The target was a toxin co-regulated pilus biosynthesis Q family protein from Betaproteobacteria.

Target sequence: MLQLVPGKGRISAALRDYAKANGWELAWEMERDFPIDYPATFSGTFLEVMEQVAKSLQNTDTPIRIKVYEANKVIRVIHATR

Starting binder sequence: SANYNSENFEVPKGGSDALFDEMNEIHARLKELGDPESLRVAARMVGAYARLRTDAEKAAFLRRMRAFLAAQ

Computed backbone of the complex, before any changes:
Amino acid sequence: MLQLVPGKGRISAALRDYAKANGWELAWEMERDFPIDYPATFSGTFLEVMEQVAKSLQNTDTPIRIKVYEANKVIRVIHATR
Amino acid sequence: SANYNSENFEVPKGGSDALFDEMNEIHARLKELGDPESLRVAARMVGAYARLRTDAEKAAFLRRMRAFLAAQ
């Protein structure tokens, strides 16, 4: 379960901590980071949660694309293209 | 395995960033070795790589990481 709390840091830190807690490493390759500005709770498997996060951001100013390297448990986060 | 079907979510398909693929290969090898030093480096290298701003910095970092791996 991942919980986003407005005013409690940045999306990158929340995703990195969540990934680490699940045995994954996160490569945040976006040049900008941004604050958590809406409350959200995501439930499911780790990858289901990551997909939900990407979907929640797709119609915002900062859409992300998540690439999954399942064999060695690495998550790559980059800018989505439109 | 990876059956997710989102425009913003994908399992790697090849043709990706060559520098990232090299970083990821080294990371996988360090995890396979499994000794405390290799695991410590593996845990730190992904974030360290991602914070680098240029291809030149990334390439130099990976040369250092490959040298470390070779010494294990």
């Amino acid at each position: 379960m991942l919980q986003l709390v407005p005013g409690k840091g940045r999306i990158s830190a929340a995703l990195r901590d969540y990934a680490k807690a699940n045995g994954w490493e996160l490569a945040w390759e976006m040049e900008r980071d941004f604050p958590i500005d809406y409350p959200a709770t995501f439930s499911g498997t780790f990858l289901e949660v990551m997909e939900q996060v990407a979907k929640s951001l797709q119609n915002t100013d900062t859409p992300i694309r998540i690439k999954v390297y399942e064999a060695n448990k690495v998550i790559r986060v980059i800018h989505a293209t439109r | 395995s990876a059956n997710y079907n989102s425009e913003n979510f994908e399992v790697p398909k090849g043709g990706s960033d060559a520098l990232f693929d090299e970083m990821n290969e080294i990371h996988a090898r360090l995890k396979e070795l499994g000794d405390p030093e290799s695991l410590r480096v593996a845990a730190r290298m992904v974030g360290a790589y991602a914070r680098l701003r240029t291809d030149a910095e990334k390439a130099a970092f990976l040369r250092r990481m490959r040298a470390f791996l070779a010494a294990q």

All structures and binding changes described here were computational predictions, not experimental observations.

## Design 1: F20Y+V46E

In the starting binder, Phe20 in the first helix lay against target Ala27, Glu29, Tyr69, Val74 and Arg76, while Val46 in the second met Glu25, Ala27 and Val74. Substituting both was predicted to weaken binding greatly, and no reliable complex emerged. A hydroxyl and a carboxylate may have been costly to bury against the nonpolar Ala27 and Val74.

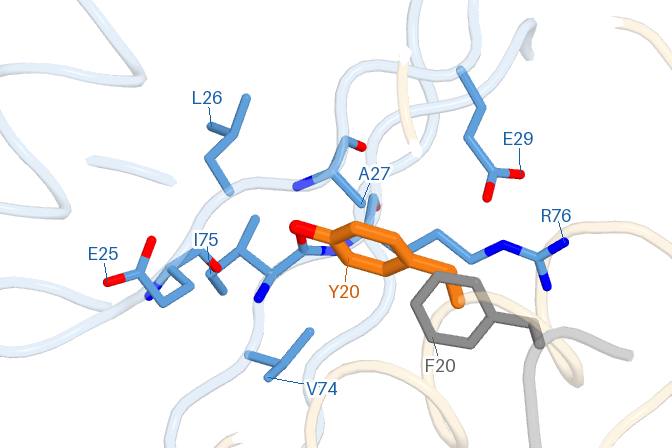
F20Y overlaid on the earlier pose near target Ala27, Val74 and Arg76, with the old side chain gray, the new one orange and target residues blue. Only one of the repeated predictions is pictured each time, with dashes for its possible hydrogen bonds; the text follows the consensus of the predictions, so the two can differ.

## Design 2: N8S+H27S

Binder Asn8 hydrogen-bonded to the backbone of target Ile64 and Ile66, and His27 hydrogen-bonded to Asn72 and touched Val74. This design came out far behind in the prediction, with an uncertain placement. The short serines perhaps could not reach the same partners.

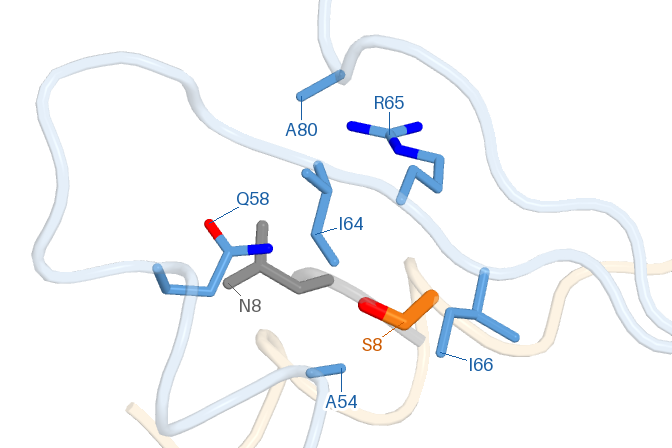
N8S near target Ile64, Arg65 and Ile66.

## Design 3: F20I+V46S

Binder Phe20 and Val46, which shared target Ala27 and Val74, were replaced again. The pair was predicted to be strongly deleterious and gave no dependable binding mode. Both replacements were smaller and probably left this hydrophobic patch poorly covered.

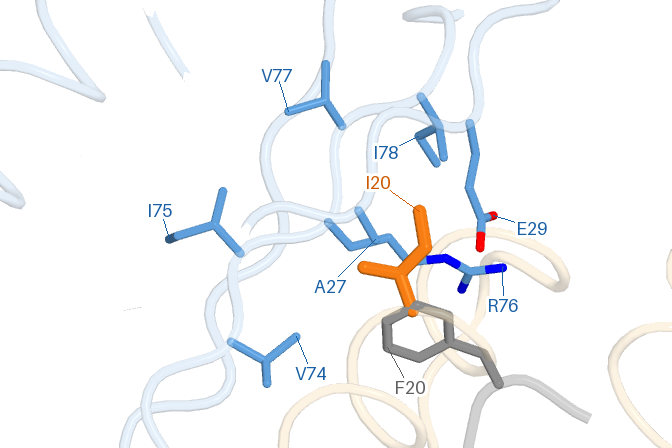
F20I overlaid on the earlier pose near target Ala27, Val74 and Arg76.

## Design 4: D17R+N24D

Binder Asp17 formed a salt bridge with target Arg76, while Asn24 touched Tyr69 and hydrogen-bonded to Asn72. The substitutions were predicted to diminish binding sharply, leaving the complex unresolved. Arg17 might have repelled Arg76, and Asp24 lacked the side-chain hydrogen-bond donor of asparagine.

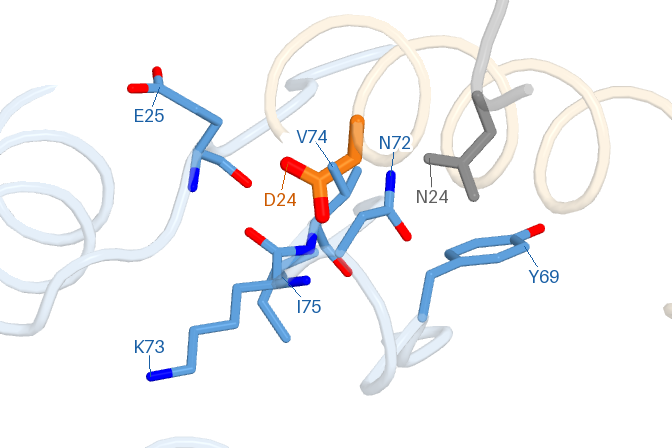
N24D overlaid on the earlier pose near target Tyr69 and Asn72.

## Design 5: E10Q+A50G

Glu10, in the binder's strand, paired through its backbone with target Ile66 and Val68 and formed a salt bridge with Lys67. Binder Ala50 rested on target Ala27. The design was predicted to strengthen binding and replaced the starting binder as the current lead.

Gln10 kept the strand pairing and touched Arg65, without the salt bridge. Gly50 only grazed the target, and Phe20 lost Ala27. However, binder Val46 reached Leu26, and binder Arg53 contacted Glu31 and hydrogen-bonded to the Met30 backbone. Removing a methyl group may have let the second helix settle closer, although neither substitution was tested alone.

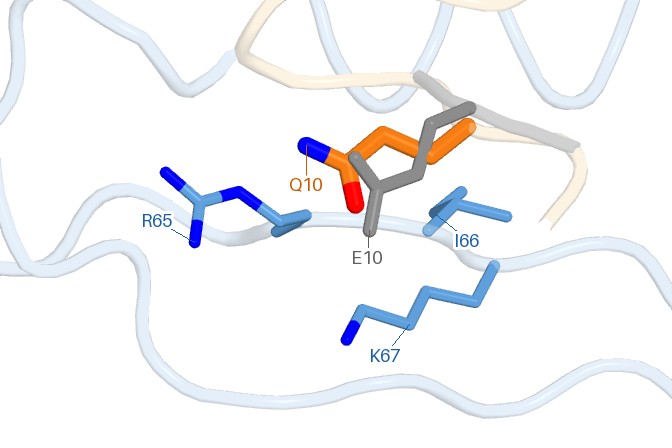
E10Q beside target Arg65, Ile66 and Lys67.

## Design 6: V11R+A43G

Binder Val11 made only marginal contact with target Val68, and the backbone of Ala43 hydrogen-bonded to target Lys20. This pair came out ahead in the prediction and became the current lead. Arg11 lay against Val68 and formed a salt bridge with Glu70, while Gly43 kept the backbone bond. The new charge pair offered a plausible explanation, but a contribution from glycine could not be excluded.

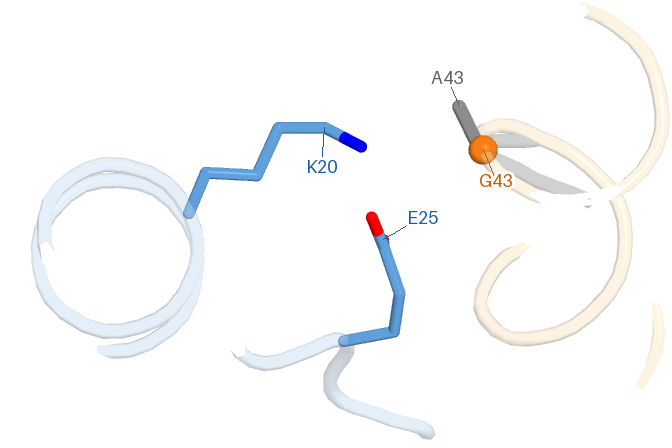
A43G near target Lys20 and Glu25.

## Design 7: A28V

Ala28, in the binder's first helix, just brushed target Asn72. Valine was predicted to be neutral and was not retained. It made fuller contact with Asn72, but added hydrocarbon against a polar loop residue apparently offered little.

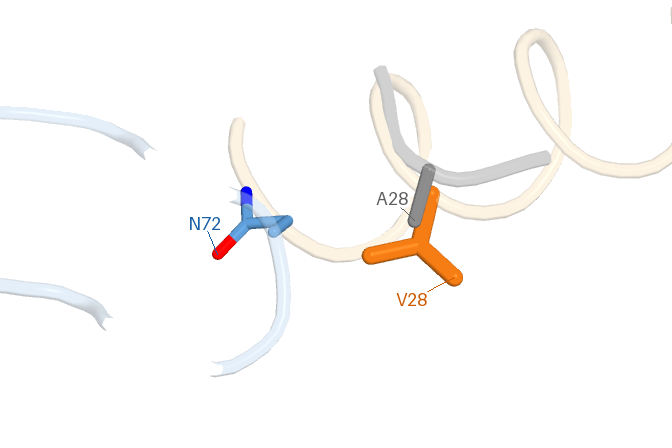
A28V beside target Asn72.

## Design 8: F20W+V46N

In the current lead, binder Phe20 contacted target Tyr69, Val74 and Arg76, and Val46 contacted Glu25, Leu26, Ala27 and Val74. A large loss of binding was predicted, and the binder could not be placed reliably. Tryptophan may have been too bulky, or asparagine too polar, for this patch.

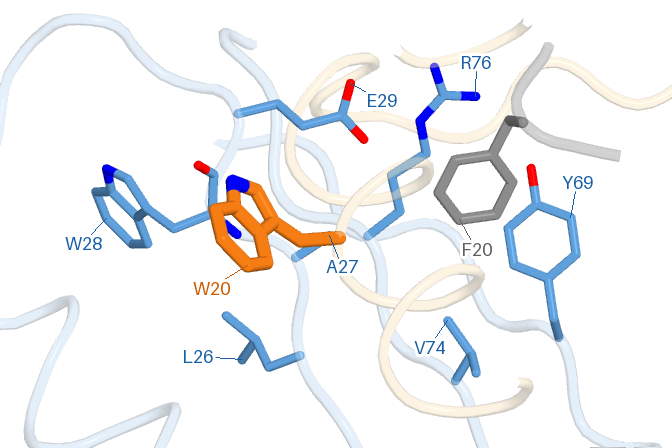
F20W overlaid on the earlier pose near target Tyr69, Val74 and Arg76.

## Design 9: F9N+F20L

Binder Phe9 sat among target Leu47, Met50, Glu51, Ile66 and Val68, between a helix and a strand, while Phe20 covered Val74 and its neighbors. Replacing both rings was predicted to weaken binding severely, with no trustworthy complex. Asparagine likely suited the largely hydrophobic site poorly, and leucine may not have matched the flat surface of Phe20.

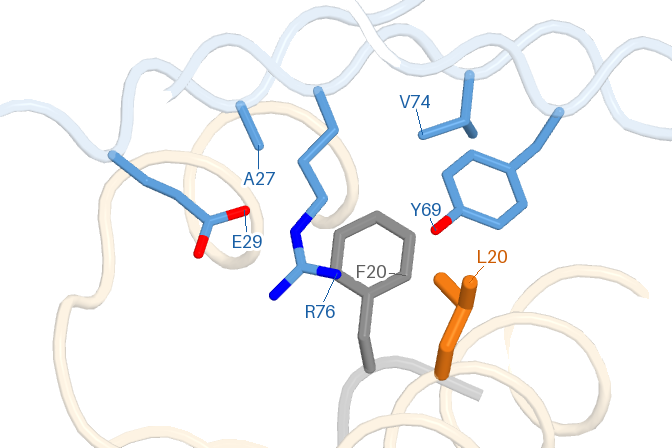
F20L overlaid on the earlier pose near target Tyr69, Val74 and Arg76.

## Design 10: D17G+A42I

Binder Asp17 held its salt bridge with target Arg76, whereas Ala42 scarcely met target Glu25. The design came out behind in the prediction. Gly17 retained only slight contact with Arg76, and Ile42 engaged Glu25 no better than alanine had. The missing salt bridge probably outweighed an added contact between binder His27 and target Asn72.

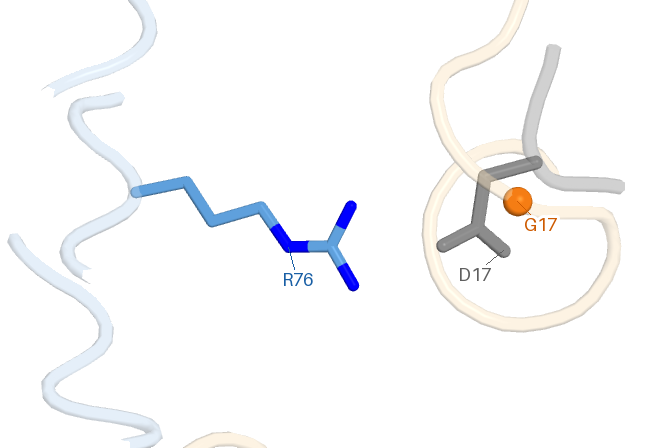
D17G beside target Arg76.

## Design 11: E7S+F9L

Binder Glu7 formed a backbone hydrogen bond and a salt bridge with target Arg65, and Phe9 occupied the site between the target's helix and strand. Predicted binding was essentially unchanged, so the current lead stood. Ser7 largely lost Arg65, and Leu9 kept Glu51, Ile66 and Val68 but not Leu47 or Met50. A new hydrogen bond from binder Ser6 to Glu51 and contact between binder Asn8 and Ala54 may have compensated.

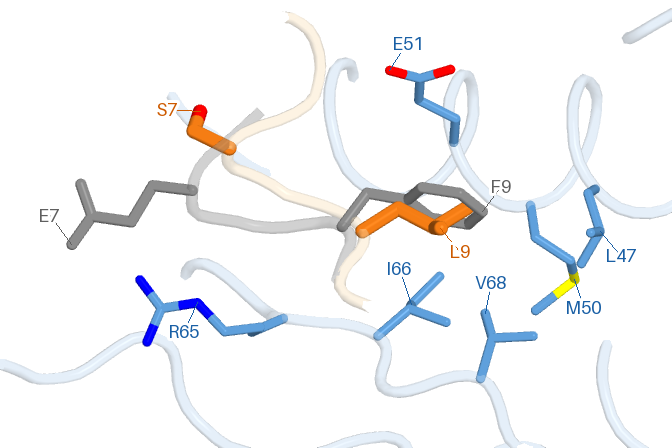
F9L and E7S near target Leu47, Met50, Arg65, Ile66 and Val68.

## Design 12: F9M+N24R

Binder Phe9 reached as far as target Leu47, and Asn24 hydrogen-bonded to target Asn72. These substitutions were predicted to be neutral and were not kept. Met9 preserved the ring's contacts except Leu47, while Arg24 touched Tyr69 and still bonded to Asn72.

Binder Asn8 gained contacts with Ala54 and Gln58, but binder His27 and Lys31 lost their bonds to Asn72, and binder Lys58 lost a salt bridge with target Glu29. Gains and losses seemed to balance, with position 9 again tolerating a different hydrophobic side chain.

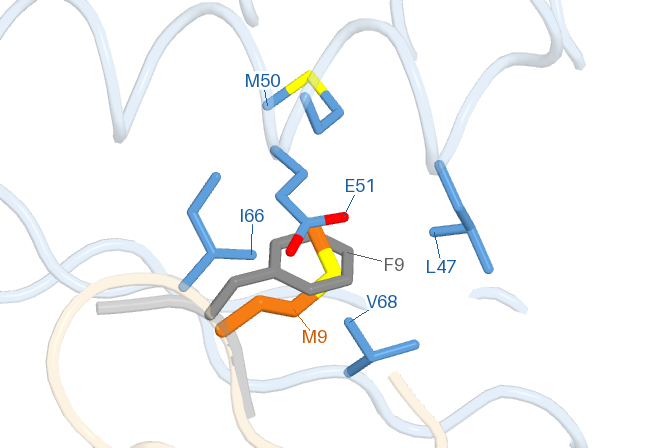
F9M among target Leu47, Met50, Ile66 and Val68.

## Design 13: N24Y+H27Y

Binder Asn24 and His27, about one helical turn apart, both hydrogen-bonded to target Asn72. Tyrosine at both positions was predicted to be highly deleterious, and no well-defined complex resulted. One ring, or the two together, may have crowded the loop carrying Asn72.

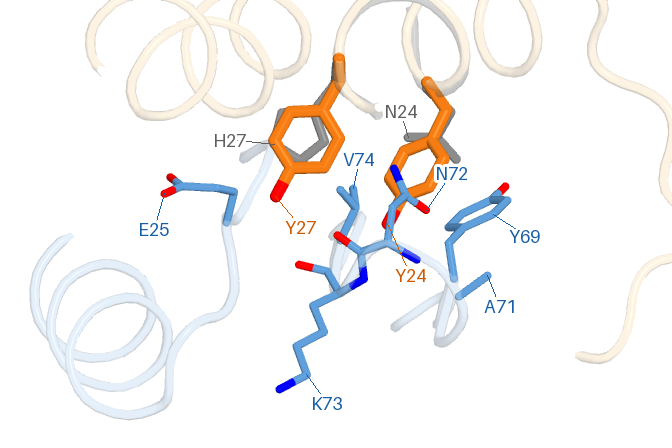
N24Y and H27Y overlaid on the earlier pose near target Tyr69, Asn72 and Val74.

## Design 14: Q10E+G50T

Binder Gln10 paired with the target strand and touched Arg65 and Lys67, while Gly50 skimmed Ala27, Trp28 and Glu29. The change was predicted to diminish binding. Glu10 restored the Lys67 salt bridge, Thr50 met Ala27, and Phe20 and His27 gained contacts. However, Val46 lost Leu26 and Val74, and binder Glu7 lost its backbone bond to Arg65. Consistent with design 5, a side chain at position 50 may have held the second helix away, though position 10 had again changed alongside it.

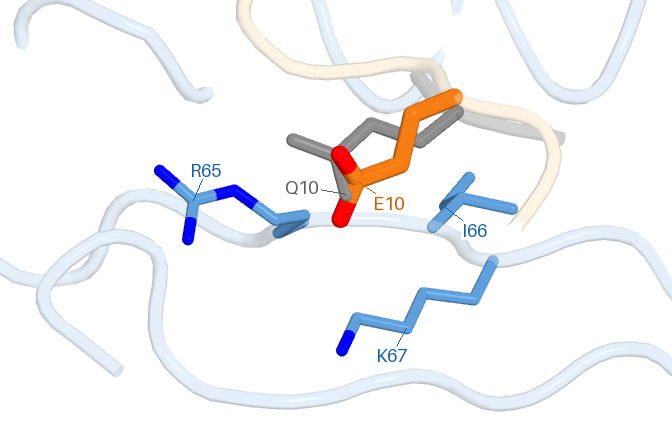
Q10E beside target Arg65, Ile66 and Lys67.

## Design 15: P12V

Pro12, just past the binder's strand, rested against target Lys67 and Tyr69. Valine was predicted to boost binding, and this design became the current lead. Val12 kept both contacts and added a backbone hydrogen bond with Val68. Unlike proline, valine has a backbone NH, which probably allowed the strand pairing to extend. Elsewhere, binder Ala2 gained contact with target Glu48, and Gln10 lost Arg65.

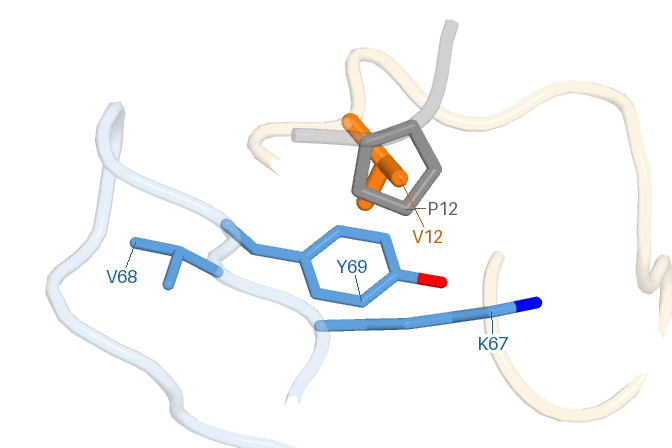
P12V beside target Lys67, Val68 and Tyr69.

## Design 16: S16E+N24Y

Ser16, in a binder loop, had no persistent target contact, while Asn24 touched target Tyr69 and hydrogen-bonded to Asn72. The pair was predicted to be beneficial and was carried forward. Glu16 formed a salt bridge with Lys67. Tyr24 lay across Tyr69, Asn72 and Val74 and bonded to the Asn72 backbone, although His27 lost its own bond to Asn72.

Either substitution could have supplied the gain. Because Tyr24 was accommodated here, the predicted loss in design 13 more likely arose from Tyr27 or from the two rings together.

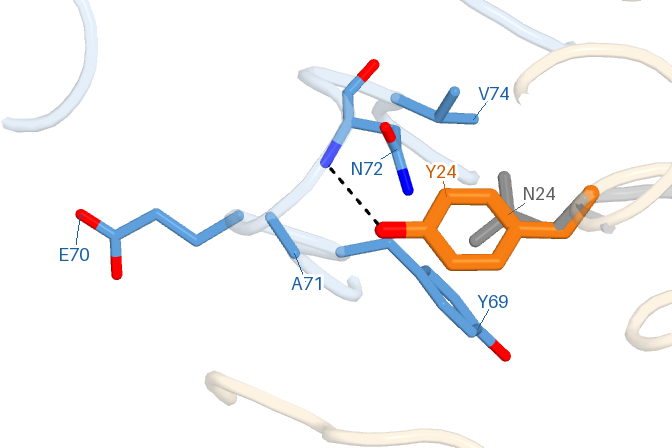
N24Y beside target Tyr69, Asn72 and Val74.

## Overall best design and target preferences

Design 16 was the best overall, carrying E10Q+V11R+P12V+S16E+N24Y+A43G+A50G. It came out far ahead of the starting binder in the prediction, with a confidently modelled interface.

Final binder sequence: SANYNSENFQRVKGGEDALFDEMYEIHARLKELGDPESLRVAGRMVGAYGRLRTDAEKAAFLRRMRAFLAAQ

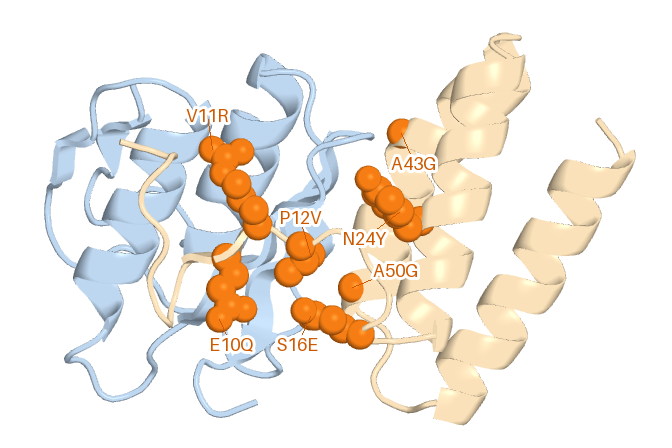
The final complex, with the target pale blue, the binder pale orange and side chains that differ from the start shown as orange spheres.

The predictions favored backbone pairing with target Ile66 and Val68 through binder positions 8, 10 and 12, with valine preferred to proline at 12. Position 9 suited a hydrophobic side chain, whether phenylalanine, leucine or methionine. Phe20 and Val46 covered the patch around target Val74, and every design altering either fell far behind, although neither was changed alone.

Around this core, the favored designs placed Arg11 opposite target Glu70, Glu16 opposite Lys67 and Asp17 opposite Arg76. They also had Tyr24 against Tyr69 and Asn72, and glycine at positions 43 and 50, though these arrived in paired substitutions. With the same caution, the predictions argued against polar residues at binder positions 9 and 46, loss of the acid at 17, replacement of His27 and added bulk at 50.